# Side-chain substitutions in a minibinder against a Streptomyces transcriptional regulator

The starting design was a 94-residue minibinder with a highly charged N-terminal loop, modelled with its first helix lying across a helix-turn-helix transcriptional regulator from Streptomyces. All structures and outcomes here reflect how a predictive model saw the interface, and none was measured in the laboratory.

Target sequence: MALTSDDTSRHRRRLGSLVTQRRAALGITDKRVAAKRCNMSVTTYTKIENGDPVNPLSYAKLEQGFGMVAGSCGAVLDGAESIMLLDGGELFVAGRSVAVDRSQLEPTLREAITKWTRLVRPDITLGEDQAMTDGILEELRRRGLLPDSEK

Starting binder sequence: KKKKKKKKKKDDDDDEDEDEDDDEDEEDTEKALLKYKIERKFALQAAEALKKFREEYAAASSPEARAKVLEEFNIKQSYLSAANKVDIKLLLLQ

The two are predicted to dock like this:
């Protein structure tokens, strides 16, 4: 489906919200400091946060300064709902991601548990690893610390 | 009290600092724009793969199904990373 001009404006606003959230997560309260970190003028940086059009290469500078995967800002302009970070994290719009991302907590925990298990016991079989990981996740579900899966 | 206090009121409606991100970078960076187009294409594909992973992992009904979803996602991400690097290199050689 082709993007409309309304879709384009909406995606720029989404990006602006994500960029504002990233600045806050980095502990930067002053947009001038953020702009300098991203090697751009404060006016250009402010346009990005406001969802206004800017030169596409400004997004490349932003990604480098804010530790985002190259092209991630452009992907949001093309419809992506999140920004991938170089540290492996993923950034969602805060008000929505809190409510929606609870369903993604289990995959993240499973990956972490599996990594730790194999680090401690490199000889563990795949079946043993899966059984232990599943047991841990099921216990967390029973305690209300994870959302119930659809089953 | 004189009038040449030309601090210029830059604190008021100051936009001369914008020259640093003016068109001069754009004219000299056509290859950079092409590279960014490739990067955003692959970043979008990676984001779509991650969204599909989250949906499929949450919907998986068995440990074997979840393990398959995770393995498939890891393979896809490795492939996209490698393909992105190749495409950028080929484009920049033109």

Early in that helix, binder Ala32 and Leu33 rested on target Leu57, and binder Tyr36 lay between the target helices bearing Glu63 and Gly74. Further along, binder Arg40, Lys51 and Arg54 formed salt bridges with target Asp78, Glu81 and Glu90, respectively. Each variant was compared with its parent sequence, the best design up to that point. All substitutions were in the binder.

## The first helix and its flanking segments

The first variant combined L44V, S61E and R66W. Binder Leu44 had packed against target Ala75 and Ala80, while binder Ser61 and, marginally, Arg66 had met target Lys151. The variant came out behind in the prediction. In a shifted pose, Val44 touched target Ala75 and Asp78, Glu61 had no steady partner, and Trp66 reached target Ala112. Contacts also appeared with target Val100, Leu105 and Trp116, and a hydrogen bond to target Thr44 disappeared. The added hydrophobic contacts apparently did not offset the other changes.

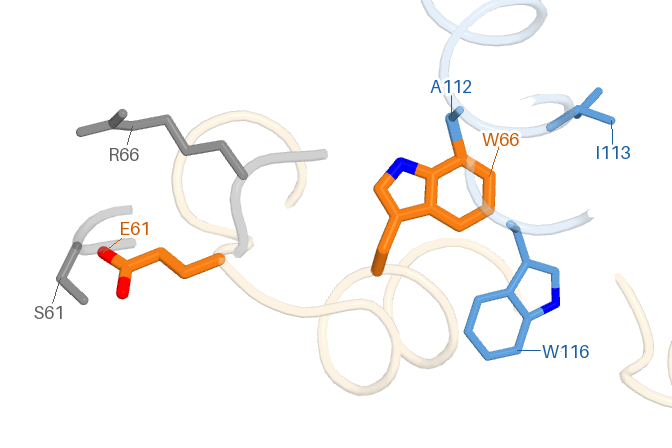
R66W and S61E near target Ala112, Ile113 and Trp116, with old side chains gray, new ones orange and target residues blue. Throughout, dashed lines are the polar contacts of just the one model drawn; the text goes by what most predictions agree on, which may be fewer bonds.

Y36V, R54T and Y57I came next. Binder Tyr36 had contacted target Tyr59, Ala60 and Gly71 and hydrogen-bonded to target Glu63 and the Gly74 backbone. Binder Arg54 had engaged target Glu90 and Phe92, whereas binder Tyr57 had no lasting contact. The prediction put this variant far behind, and the binder could not be placed reliably. Short, branched side chains probably could not replace the aromatic ring or the salt bridge, although the losses were not separated.

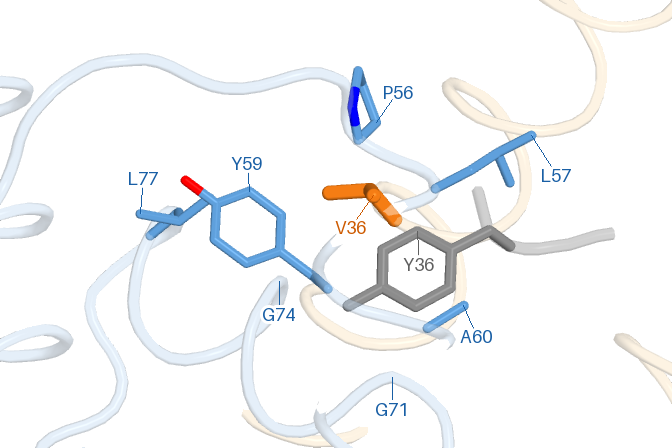
Y36V among target Tyr59, Ala60, Gly71 and Gly74.

A32I, A43L and A47W enlarged binder alanines that had, respectively, touched target Leu57, touched target Gly71, and grazed target Ala80 and Met84. This combination also came out far behind, with no dependable binding geometry. Alanine lets a helix approach a surface closely, so crowding at one or more sites was a plausible cause.

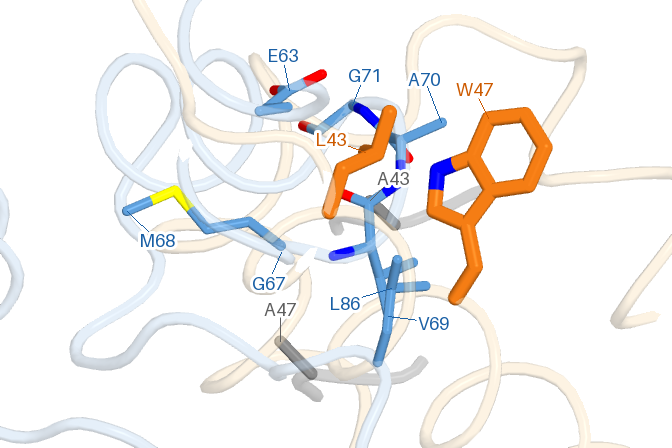
A43L and A47W beside target Val69, Ala70, Gly71 and Leu86.

E39P alone replaced the binder glutamate that had rested against target Ala70. The variant fell far behind in the prediction and lacked a convincing pose. Proline has no backbone amide hydrogen to donate, and it probably distorted the helix between binder Tyr36 and Arg40.

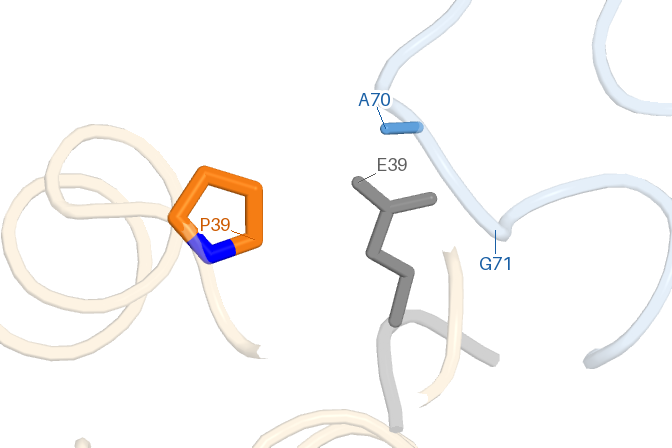
E39P beside target Ala70 and Gly71.

The same position changed again in D17Q, E39F and F53Y. Binder Glu39 had met target Ala70, binder Asp17 had brushed target Ser41, and binder Phe53 had no regular partner. Far behind the parent sequence, this variant gave no trustworthy arrangement of the chains. A rigid ring may have fitted poorly at position 39, but the other substitutions could have contributed.

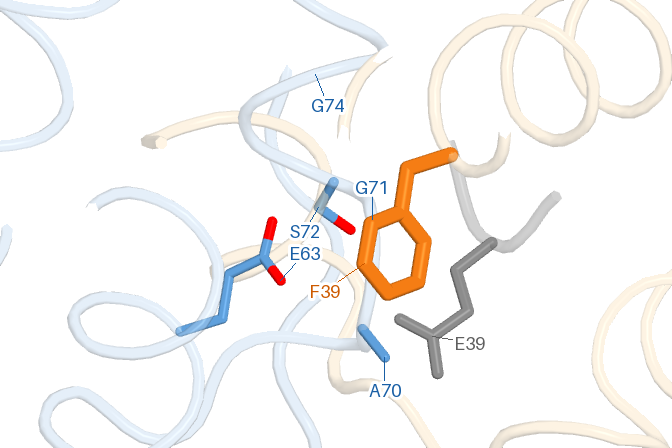
E39F near target Glu63, Ala70 and Gly71.

R54Q changed only the binder arginine that had paired with target Glu90 and leaned on target Phe92. It came out far behind, leaving the binder's placement uncertain. Glutamine is polar but shorter and neutral, which suggested that this site needed arginine's charge, its reach, or both.

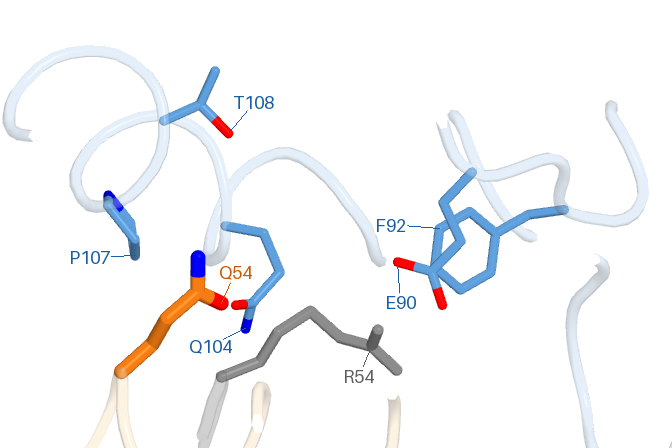
R54Q near target Glu90 and Phe92.

## The middle of the first helix

R40D, L44I and F53L were introduced together. Binder Arg40 had lain against target Gly74 and paired with target Asp78, binder Leu44 had covered target Ala75 and Ala80, and binder Phe53 had made no steady contact. The result was far behind in the prediction, without a reliable pose. Repulsion between the new aspartate and target Asp78 was a reasonable explanation, though R40D was not tested alone.

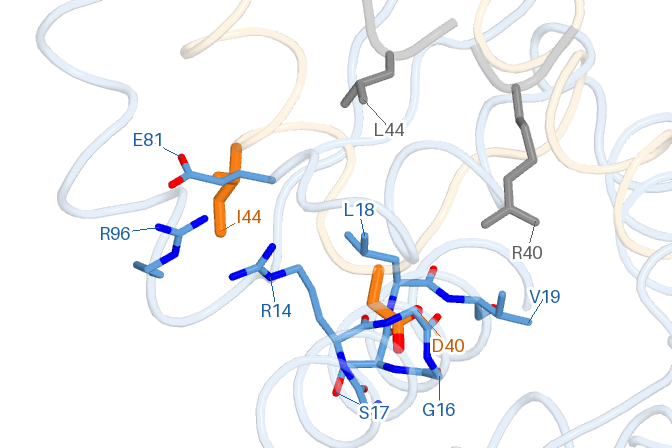
R40D and L44I, with target residues including Arg13, Arg14, Glu81 and Arg96.

A46R lengthened a binder side chain that had touched target Met84. This variant came out ahead in the prediction and became the parent sequence. Arg46 still contacted target Met84, while the pose shifted and binder Asp21 lost its hydrogen bond to target Thr44. Arginine's flexible aliphatic stem may have suited the methionine, and its charge the generally acidic site, but no new salt bridge appeared.

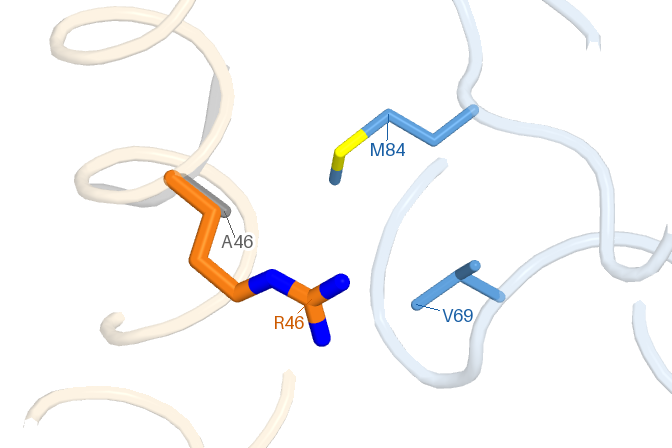
A46R beside target Val69 and Met84.

E18D, Y36K and E39K were made on this new background. Binder Glu18 had skimmed target Ser41, binder Tyr36 had bridged target Glu63 and Gly74, and binder Glu39 had met target Ala70. The variant landed far behind, and no well-defined complex emerged. Lysine might have complemented target Glu63 in charge, but probably could not reproduce tyrosine's flat packing surface. Its effect was not separable from the others.

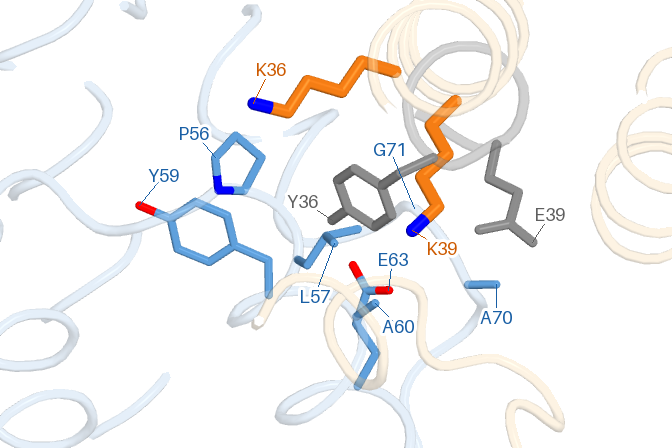
Y36K and E39K near target Tyr59, Ala60, Glu63 and Ala70.

Another variant carried D12L, R40Q and A47G. In the parent sequence, binder Arg40 had touched target Gly71 and Gly74 and paired with target Asp78. Binder Ala47 had grazed target Ala80 and Met84, and binder Asp12 had no stable partner. The prediction placed the variant behind. In an altered pose, Gln40 hydrogen-bonded to target Asp78 and the Gly74 backbone, Gly47 brushed target Met84, and Leu12 remained unengaged. Neutral hydrogen bonds may have only partly replaced the salt bridge, and glycine may have loosened the helix.

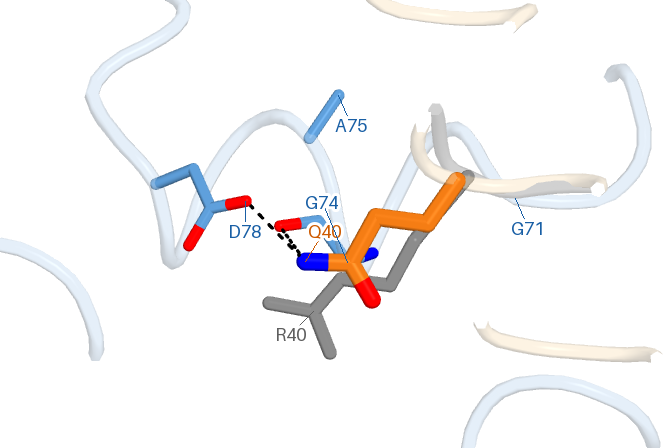
R40Q beside target Gly71, Gly74, Ala75 and Asp78.

A43R replaced the binder alanine that had sat against target Gly71. It came out far behind, with no credible docking position. A contact with glycine is essentially a contact with backbone, so there was probably little room for arginine, consistent with the earlier variant containing A43L.

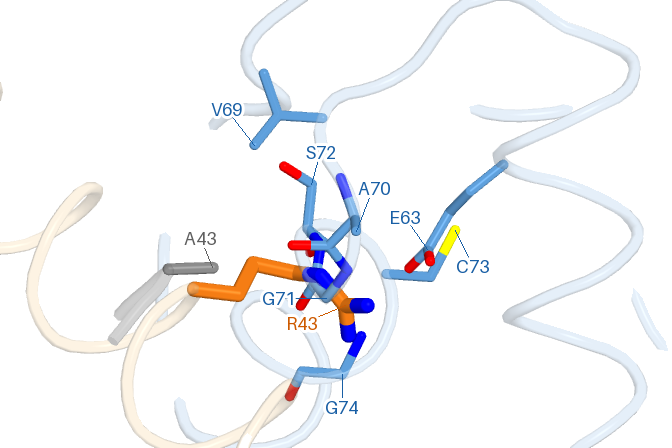
A43R near target Ala70, Gly71 and Ser72.

## The acidic loop and positions along the helices

D19E and E20M in the loop accompanied Y36H. Binder Asp19 had lightly touched target Ser41 and Thr44, binder Glu20 had no steady partner, and binder Tyr36 had spanned the surface from target Tyr59 to Gly74. This variant came out behind in the prediction. The pose moved, and neither loop residue held a contact. His36 kept target Ala60, Gly71 and the hydrogen bond to Glu63, but lost target Tyr59 and Gly74. The smaller ring seemed to fill part of tyrosine's role, fitting a milder setback than in the valine and lysine variants, although all carried other substitutions.

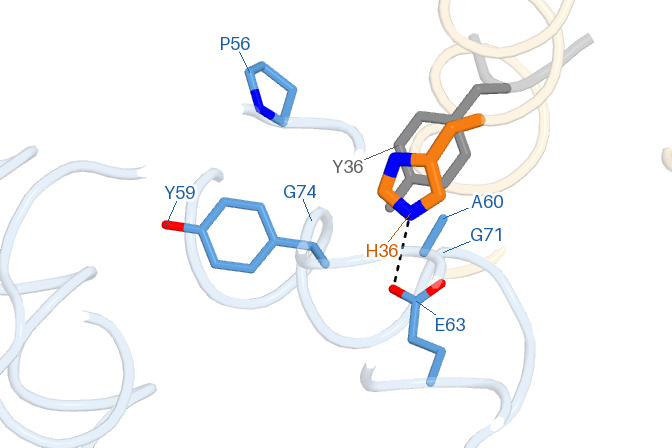
Y36H among target Tyr59, Ala60, Glu63 and Gly74.

D17E extended a binder loop residue that had no persistent contact in the parent sequence. The two designs came out about level, and the substitution was not retained. Although the pose shifted, Glu17 likewise found no partner, as might be expected of a conservative change outside the interface.

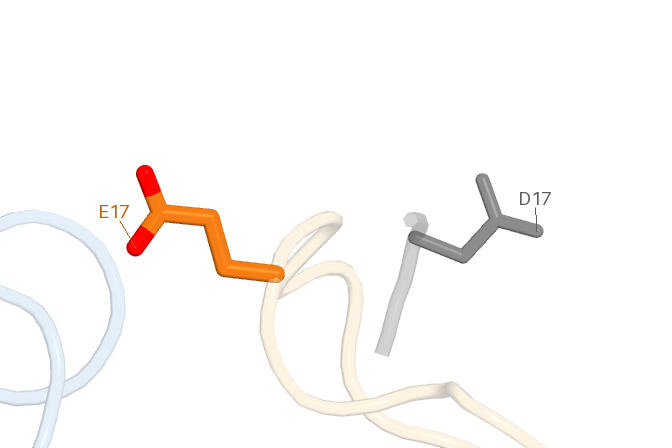
D17E, with no target residue close enough to be drawn.

R46Y exchanged the binder arginine lying against target Met84 for an aromatic residue. In the prediction it finished behind. Tyr46 still touched target Met84 in a shifted pose, so that contact alone did not explain the preference. Arginine's charge or flexibility may have mattered more than bulk.

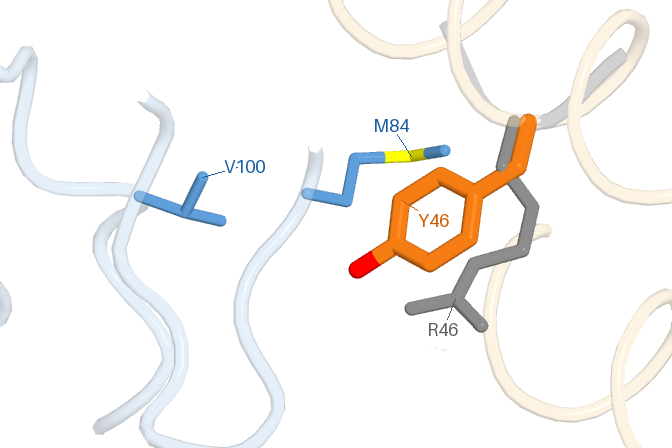
R46Y near target Met84 and Val100.

E20D and D21F in the loop were combined with V86R in the second helix. None of the replaced residues had steadily contacted the target in the parent sequence. The variant came out ahead in the prediction, and all three substitutions were carried forward. The new residues were equally unengaged, so the contacts did not explain the gain, and no single substitution could be credited.

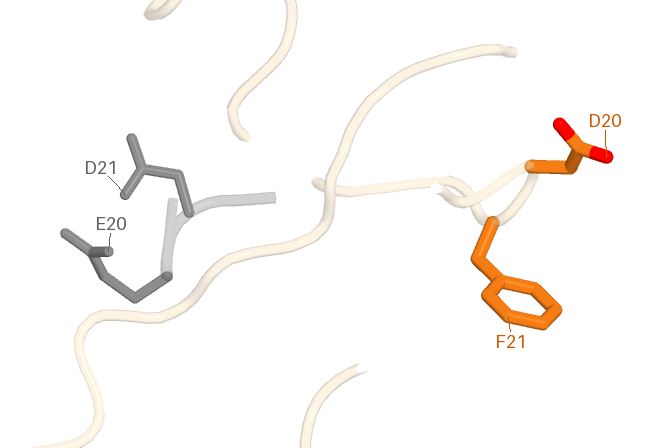
E20D and D21F, with no target residue near enough to be shown.

R54F, made on the updated parent sequence, replaced the binder's partner for target Glu90 and Phe92. It came out far behind. Phe54 held no lasting contact and the pose shifted, with binder Arg40 gaining target Gly71 but losing target Leu77 and its hydrogen bond to the Gly74 backbone. Together with R54Q, this suggested that neither a neutral polar group nor an aromatic ring could stand in for a long, positively charged side chain.

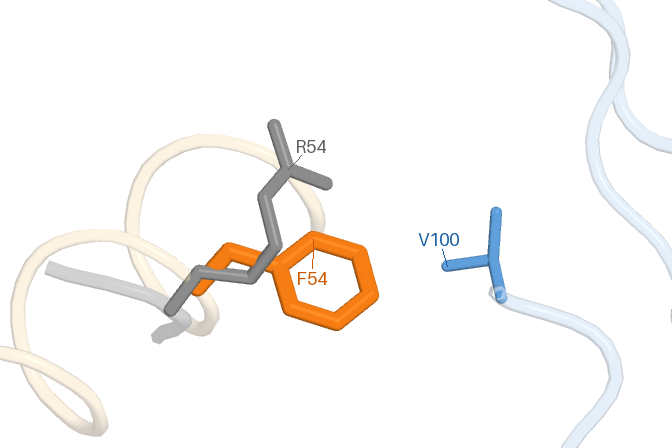
R54F with target Val100.

D15Y, E18D and E39Q altered two binder loop residues without steady contacts and the glutamate resting on target Ala70. The prediction left this variant roughly even with the parent sequence, which was kept. Tyr15 grazed target Val54 and Asn55, Asp18 grazed target Thr44 and Asn55, and Gln39 preserved the contact with target Ala70. Negative charge therefore seemed dispensable at binder position 39.

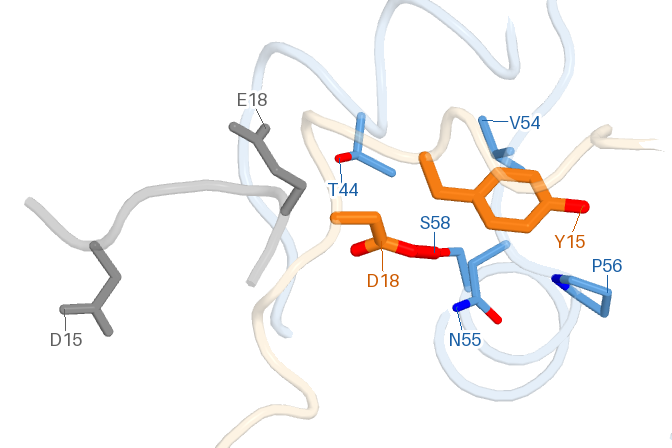
D15Y and E18D near target Thr44, Val54 and Asn55.

## The interface as a whole

The best design carried E20D, D21F, A46R and V86R. It came out far ahead of the starting design in the prediction, with a confidently modelled interface.

Final binder sequence: KKKKKKKKKKDDDDDEDEDDFDDEDEEDTEKALLKYKIERKFALQRAEALKKFREEYAAASSPEARAKVLEEFNIKQSYLSAANKRDIKLLLLQ

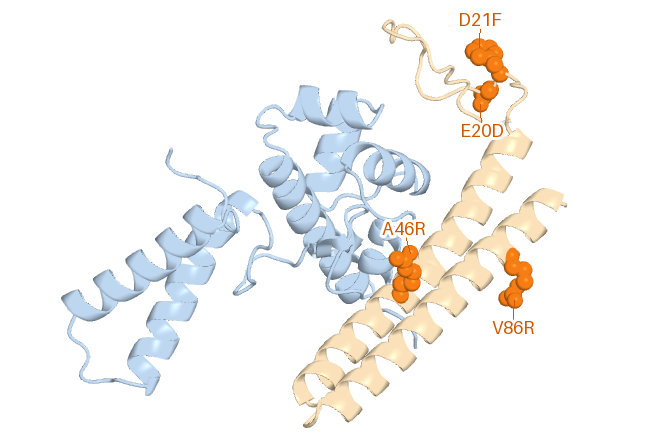
The final complex, with the target pale blue, the binder pale orange and side chains that differ from the start shown as orange spheres.

The predictions favored a continuous binder helix that combined close packing with basic side chains facing the target's acidic residues. Single substitutions gave the clearest preferences: arginine at binder position 54 for target Glu90 and Phe92, a small alanine at 43 against target Gly71, and arginine at 46 beside target Met84. Combined substitutions pointed, less directly, to tyrosine at binder position 36 for packing and hydrogen bonding around target Glu63 and Gly74, and to arginine at 40 for target Asp78. Binder position 39 accommodated glutamate or glutamine. Binder Ala32, Leu33 and Leu44 supplied nonpolar contacts, and binder Lys51 paired with target Glu81, but none was varied alone.

The predictions disfavored proline within this helix, bulk at position 43 and neutral replacements at 54. Losing the ring at 36 or placing an acid opposite target Asp78 also appeared best avoided.